Engineer: How does a nanobody hold on to a largely helical patch where greasy side chains lie among charged ones? It has to cover the nonpolar surface without stranding polar groups away from water. The target is a carbonic anhydrase from the Parcubacteria group.

Target sequence: MAHHCSTLVLHCIDFRFGKTIKEYLEGKGLLGDADIVAVAGGAKNIADPKFPSDTEFLLRQIDTSKQLHDIHHVVLMNHTDCGAYGGRAAFPDAAAERARLCADLRKAALVIQTYNPRLEVSLSLAVIDGETVRIEEIE

Starting nanobody: QVQLVETGGGLVQPGGSLRLSCTASGFISGILYETWYRQAPGKQRELVAVILTGNGNTNYTDSVRGRFTISRDNTKNMVYLQMNSLKPEDTAVYYCNVFSPDSWGQGTQVTVSS

Predicted complex (target, then binder):
Amino acid sequence: MAHHCSTLVLHCIDFRFGKTIKEYLEGKGLLGDADIVAVAGGAKNIADPKFPSDTEFLLRQIDTSKQLHDIHHVVLMNHTDCGAYGGRAAFPDAAAERARLCADLRKAALVIQTYNPRLEVSLSLAVIDGETVRIEEIE
Amino acid sequence: QVQLVETGGGLVQPGGSLRLSCTASGFISGILYETWYRQAPGKQRELVAVILTGNGNTNYTDSVRGRFTISRDNTKNMVYLQMNSLKPEDTAVYYCNVFSPDSWGQGTQVTVSS
Repeated sequence: MAHHCSTLVLHCIDFRFGKTIKEYLEGKGLLGDADIVAVAGGAKNIADPKFPSDTEFLLRQIDTSKQLHDIHHVVLMNHTDCGAYGGRAAFPDAAAERARLCADLRKAALVIQTYNPRLEVSLSLAVIDGETVRIEEIE
Repeated sequence: QVQLVETGGGLVQPGGSLRLSCTASGFISGILYETWYRQAPGKQRELVAVILTGNGNTNYTDSVRGRFTISRDNTKNMVYLQMNSLKPEDTAVYYCNVFSPDSWGQGTQVTVSS
């Protein structure tokens, strides 16, 4: 039995995205090869924590995943209409919401990579578009 | 609760250097990293550099890598941004930040112009 996985995935607890996230991870070959960390607000907890201890805790989870499972990759996923950001209504338009969500993803990636330079970080955004949800990869 | 004061900005010719300083006053507990941002007129604030308080590791956005250096003096509780080889596109108001993007100081203006 393998005791290693390649990746840690950090995403929000939001129940609306569960199926889409699972399908996305399956398509990437990550089901059975990724540690999953679901927390309210996702990467916001690293980029704009309500408490410093939120960031500290998540960095420890990444460390634990590296120590126990030898991960070398972290996937950060934020989503639109996130309650931790005040939902879509907290933004003047969709472009402003997207800009904030992506900026937080990029900041969290920089912090993680500064914390452990050997980790690769990929960014994703789960987007609600009417009745559908899709995952976009962010550069 | 936390007051951030950025200093050291000014007018400099292309190729010049400036050193920015950031002091934080008020109660700050459990800071894990400190950052510098900049904002050019009509643009959104952008992250420039990060330093971790625990081990001193640093990182930078690509536009400044190799030209800017973030550092910390733990005895003075101060963070610095040394900016070398300045270009006109570095013209911006520079801000330090230790917590929430909603908690900003006045910033310090850097103008790179011939």

Analyst: Structures and binding outcomes here are all computed, with no measured affinities behind them. Numbering is sequential along each chain, not an antibody scheme.

In the starting model, the binder's CDR1 sets Leu32 against the target's Thr55 and Glu56, while Tyr33 reaches the backbone of Ile46 and Ala47. CDR2 covers the target helix bearing Leu110, Thr114 and Tyr115. Framework residues Tyr37 and Leu47 meet the target's Lys107, and CDR3 lies by its Asp48 and Pro52.

Engineer: After T58S, in CDR2, how well is this binder predicted to bind?

Analyst: Probably better than before. Serine drops threonine's methyl group, but either residue only grazes the target's Thr114. Next door, the binder's Asn57 loses its close fit and backbone hydrogen bond to Thr114, so the contacts don't explain the gain. Ser58 is carried forward.

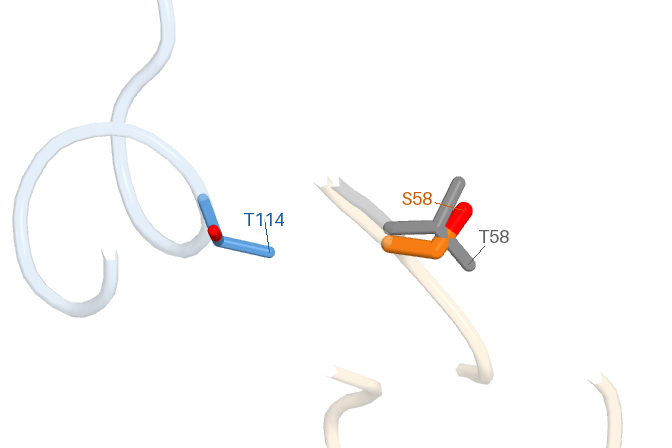
T58S beside the target's Thr114, with the old side chain gray, the new one orange and target residues blue. Here and below, any dashes link polar atoms that lie close in one sampled model; the description keeps to bonds found in a majority of the models.

Engineer: Does the Y33G variant show enhanced predicted affinity over the best design so far?

Analyst: No, predicted affinity is greatly diminished. Tyr33 hydrogen-bonds to the target backbone at Ile46 and Ala47 and rests against Lys107 and Val111. Glycine keeps no lasting contact, and the binder shifts position. I infer that tyrosine anchors it, with a ring for nonpolar surface and a hydroxyl for exposed backbone.

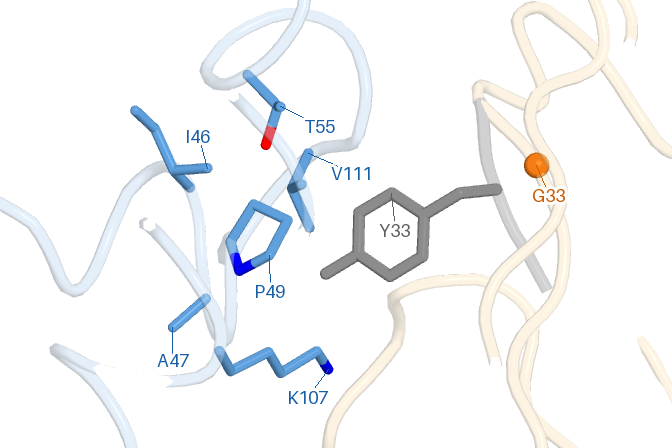
Y33G with the target's Ile46, Ala47, Lys107 and Val111.

Engineer: Would T35D, in CDR1, be expected to bind the target more weakly than the best design so far, or more strongly?

Analyst: More weakly, most likely. Thr35 only brushes the target's Lys107, whereas aspartate forms a salt bridge with it. Elsewhere, the binder gains hydrogen bonds to Thr114, and its Phe99 leaves the target's Phe51. The salt bridge may not repay the cost of taking a carboxylate out of water.

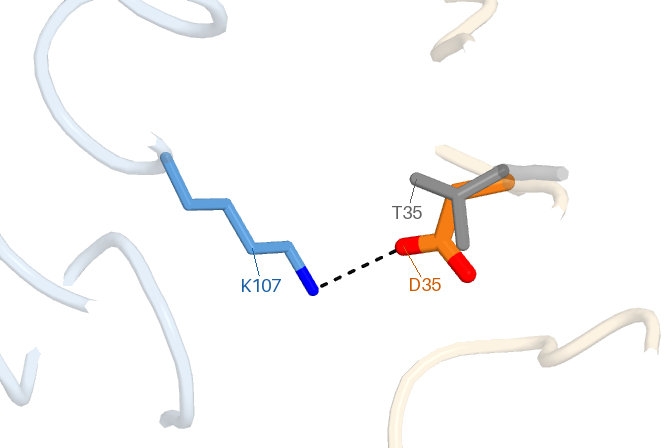
T35D next to the target's Lys107.

Engineer: How well is it expected to bind after E34M/F99Q?

Analyst: Probably about as well as before. Position 34, in CDR1, has no stable target contact as either residue. In CDR3, Phe99 lies against the target's Phe51 and Pro52, while glutamine just skims Pro49 and Thr55. The ring seems dispensable, though the two edits could offset each other. Neither is kept.

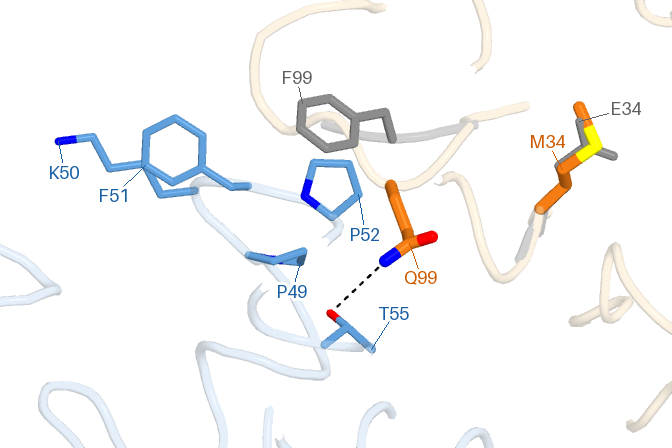
E34M/F99Q with the target's Pro49, Phe51, Pro52 and Thr55.

Engineer: Does L52W/N57Y, both in CDR2, enhance the computed affinity?

Analyst: No, it is predicted to fall sharply. Leu52 had nestled against the target's Thr114 and Tyr115, with Asn57 at the margin of Thr114. With both replaced, the binder has no reliable placement, so there are no new contacts to read. The large rings may crowd the helix, but I can't blame either separately.

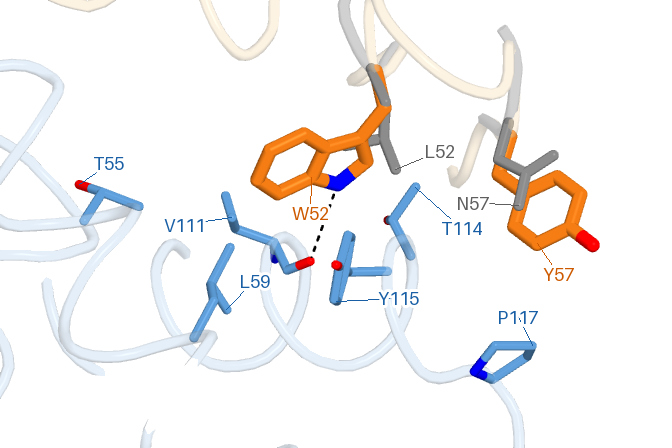
L52W/N57Y near the target's Val111, Thr114 and Tyr115.

Engineer: Would predicted binding be weaker or stronger with Y33W/P101F?

Analyst: Much weaker, most likely, and the binding position is again uncertain. Tryptophan is bulkier than Tyr33 and lacks its hydroxyl. Phenylalanine replaces a compact CDR3 proline that sat against the target's Asp48. Either edit could spoil the fit.

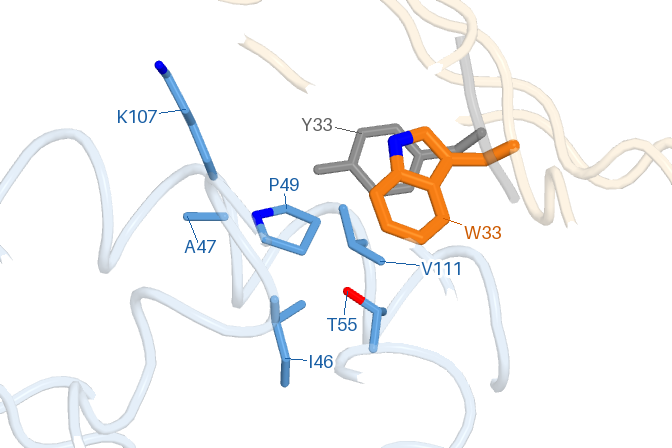
Y33W with the target's Ile46, Ala47, Lys107 and Val111.

Engineer: And how is the binder predicted to fare after N59S, in CDR2?

Analyst: Probably far less well. Asn59 lies across the target's Leu110 and Thr114. Serine still touches both and adds a hydrogen bond to Thr114, while the binder's Asn57 regains its backbone bond and Phe99 leaves the target's Phe51. The shorter side chain may fill the space poorly, but the contacts hardly account for so large a drop.

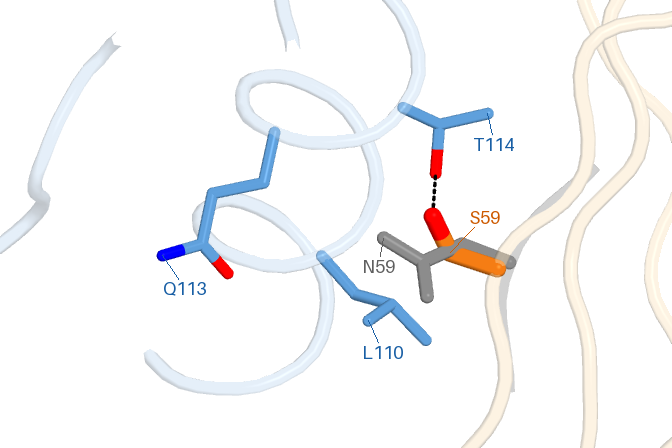
N59S with the target's Leu110, Gln113 and Thr114.

Engineer: Does L32Y/F99M show enhanced modelled affinity?

Analyst: Yes, enhanced in the prediction. Tyr32 keeps leucine's contact with the target's Glu56 and trades Thr55 for Pro52. Met99 also touches Pro52, and takes up Thr55 in place of Phe51. Aromatic rings sit well on proline, and flexible methionine can follow an uneven surface, so they may share this patch better. Neither earns the credit alone, and both join Ser58 in the best design so far.

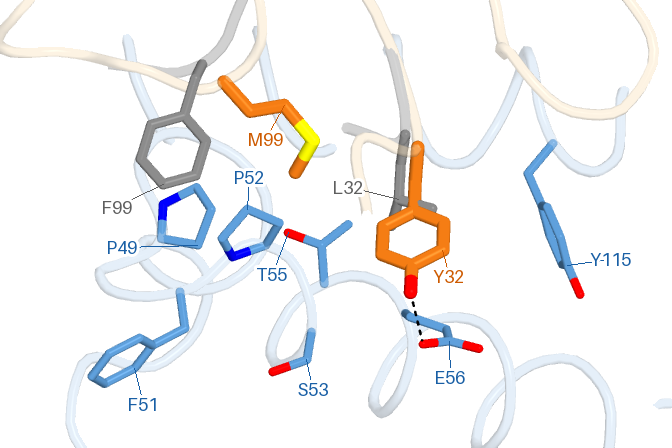
L32Y/F99M among the target's Phe51, Pro52, Thr55 and Glu56.

Engineer: Would Y32Q/Y33D be predicted to bind more weakly or more strongly than that?

Analyst: Far more weakly, most likely. Gln32 lets go of the target's Pro52 and Glu56. Asp33 still touches Val111 and makes a salt bridge with Lys107, but loses the backbone bonds to Ile46 and Ala47. The charge pair apparently cannot make up for removing both rings.

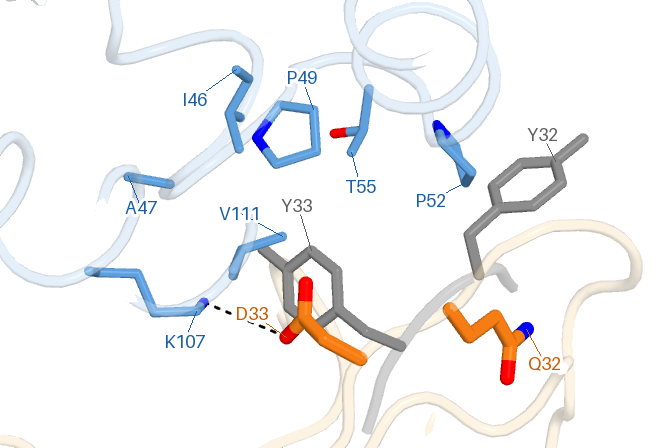
Y32Q/Y33D with the target's Ile46, Ala47, Pro52, Lys107 and Val111.

Engineer: How well is it expected to bind after Y33Q alone?

Analyst: Probably much less well. Glutamine preserves the hydrogen bond to the target's Ile46 and the contact with Val111, but gives up Ala47, Thr55 and Lys107. This suggests that a polar tip is not enough without tyrosine's reach and broad, flat ring.

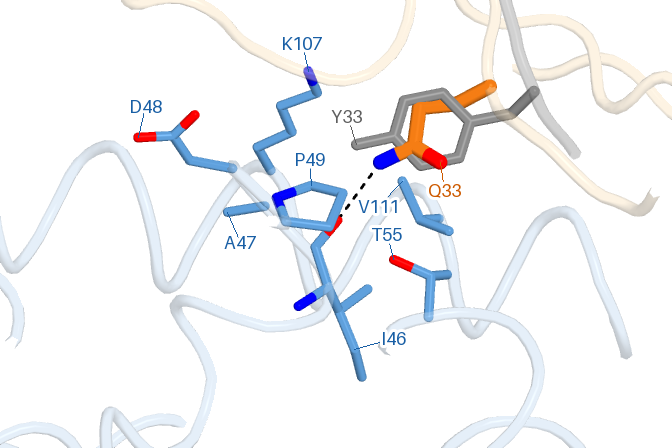
Y33Q with the target's Ile46, Ala47, Thr55, Lys107 and Val111.

Engineer: Is T35H predicted to enhance affinity?

Analyst: No, the computed affinity is much diminished. Threonine sat just within reach of the target's Lys107, and with histidine the binder finds no convincing position. Since aspartate also did worse, this spot may need something small and uncharged.

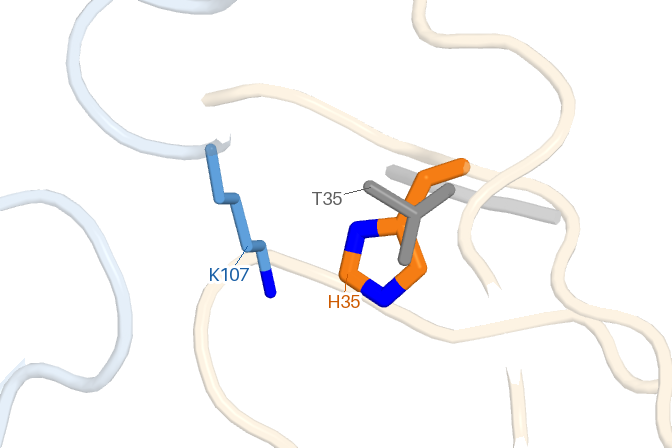
T35H next to the target's Lys107.

Engineer: Would S58D/N59Q make the modelled binding weaker or stronger?

Analyst: Much weaker, most likely. Asp58 grazes the target's Thr114 as serine did, and Gln59 covers Leu110 and Thr114 as asparagine did. The binder's Asn57 even returns to Thr114. The design adds charge and length, but its contacts reveal no cause for the loss.

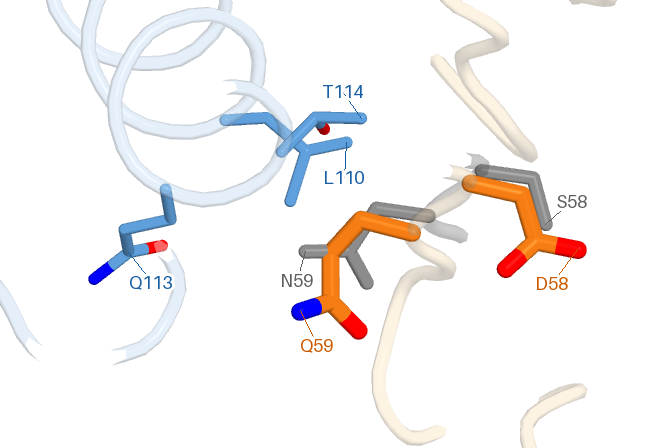
S58D/N59Q with the target's Leu110, Gln113 and Thr114.

Engineer: After N59Q by itself, how well is it predicted to bind?

Analyst: Probably less well than the best design so far, though the drop is smaller, which suggests Asp58 added a penalty. Glutamine again meets the target's Leu110 and Thr114, and the binder's Asn57 regains its backbone bond. With both shorter and longer replacements losing, asparagine's length seems to suit this helix.

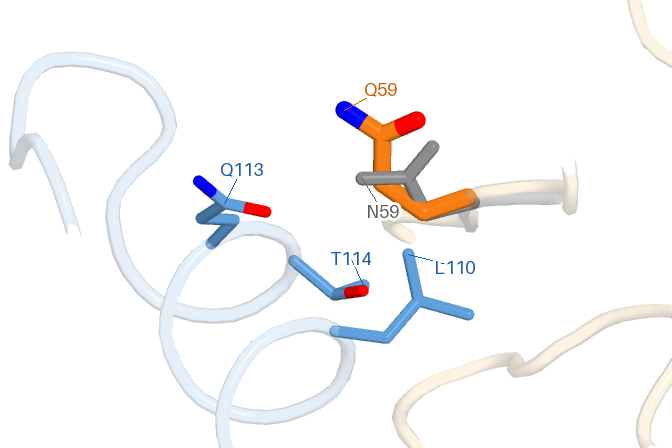
N59Q with the target's Leu110, Gln113 and Thr114.

Engineer: Does Y32I show enhanced computed affinity?

Analyst: Yes, it is predicted to be enhanced. Isoleucine leaves the target's Pro52 and settles against Thr55 and Glu56, as the original leucine did. The binder's Tyr37 also sits less closely on the target's Lys107. A compact, branched side chain may fit the threonine methyl and glutamate's carbon stem better than a ring does. Ile32 is carried forward.

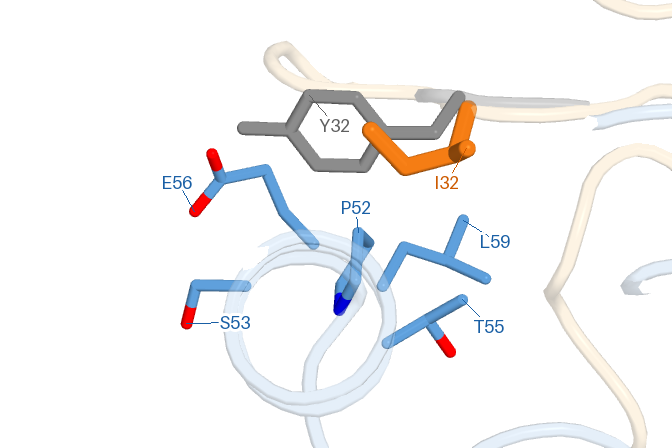
Y32I with the target's Pro52, Thr55 and Glu56.

Engineer: Would V50L, in CDR2, be expected to weaken or strengthen binding?

Analyst: Probably neither; roughly equal. Val50 touches the target's Leu110, and leucine extends to Val111 and Thr114 too, while the binder's Asn59 gains a hydrogen bond to Thr114. There seems to be room for the extra carbon but little reward, so valine stays.

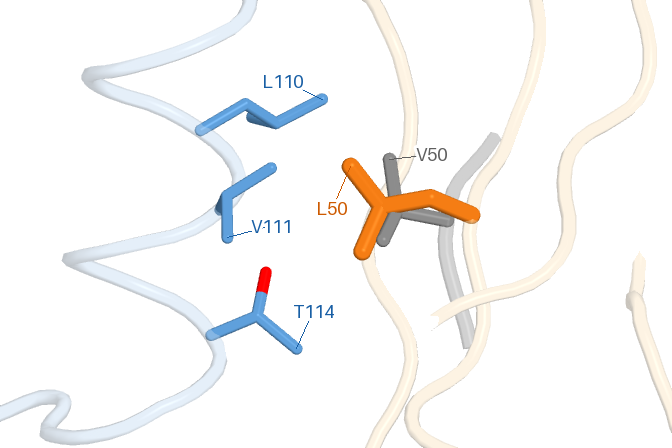
V50L with the target's Leu110, Val111 and Thr114.

Engineer: Which design is best overall?

Analyst: The one carrying L32I/T58S/F99M. It is predicted to bind far better than the start, with a confidently modelled interface.

Final nanobody: QVQLVETGGGLVQPGGSLRLSCTASGFISGIIYETWYRQAPGKQRELVAVILTGNGNSNYTDSVRGRFTISRDNTKNMVYLQMNSLKPEDTAVYYCNVMSPDSWGQGTQVTVSS

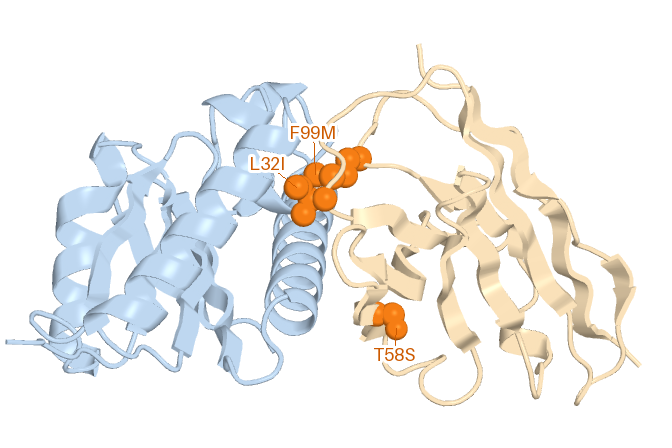
The final complex, with the target pale blue, the binder pale orange and side chains that differ from the start as orange spheres.

Engineer: So what does this target want from a binder?

Analyst: The predictions favor Tyr33 as the anchor, bonding to the target backbone at Ile46 and Ala47 while covering Lys107 and Val111. Beside it, they favor branched, nonpolar Ile32 against the target's Thr55 and Glu56. Met99 fits against Pro52 and Thr55, though its own contribution is never isolated.

Along the target helix from Leu110 to Tyr115, they favor modest side chains on the binder: valine or leucine at 50, leucine at 52, asparagine at 59 and serine at the edge in 58. The binder's Tyr37 and Leu47 hold the target's Lys107, and Pro101 meets Asp48, although none of these is varied alone.

They disfavor replacing Tyr33, putting charge or bulk at 35, resizing Asn59 and adding large rings at 52 and 57 together. Polar contacts alone are a poor guide: salt bridges to the target's Lys107 and a restored bond from the binder's Asn57 both appear in designs predicted to bind worse.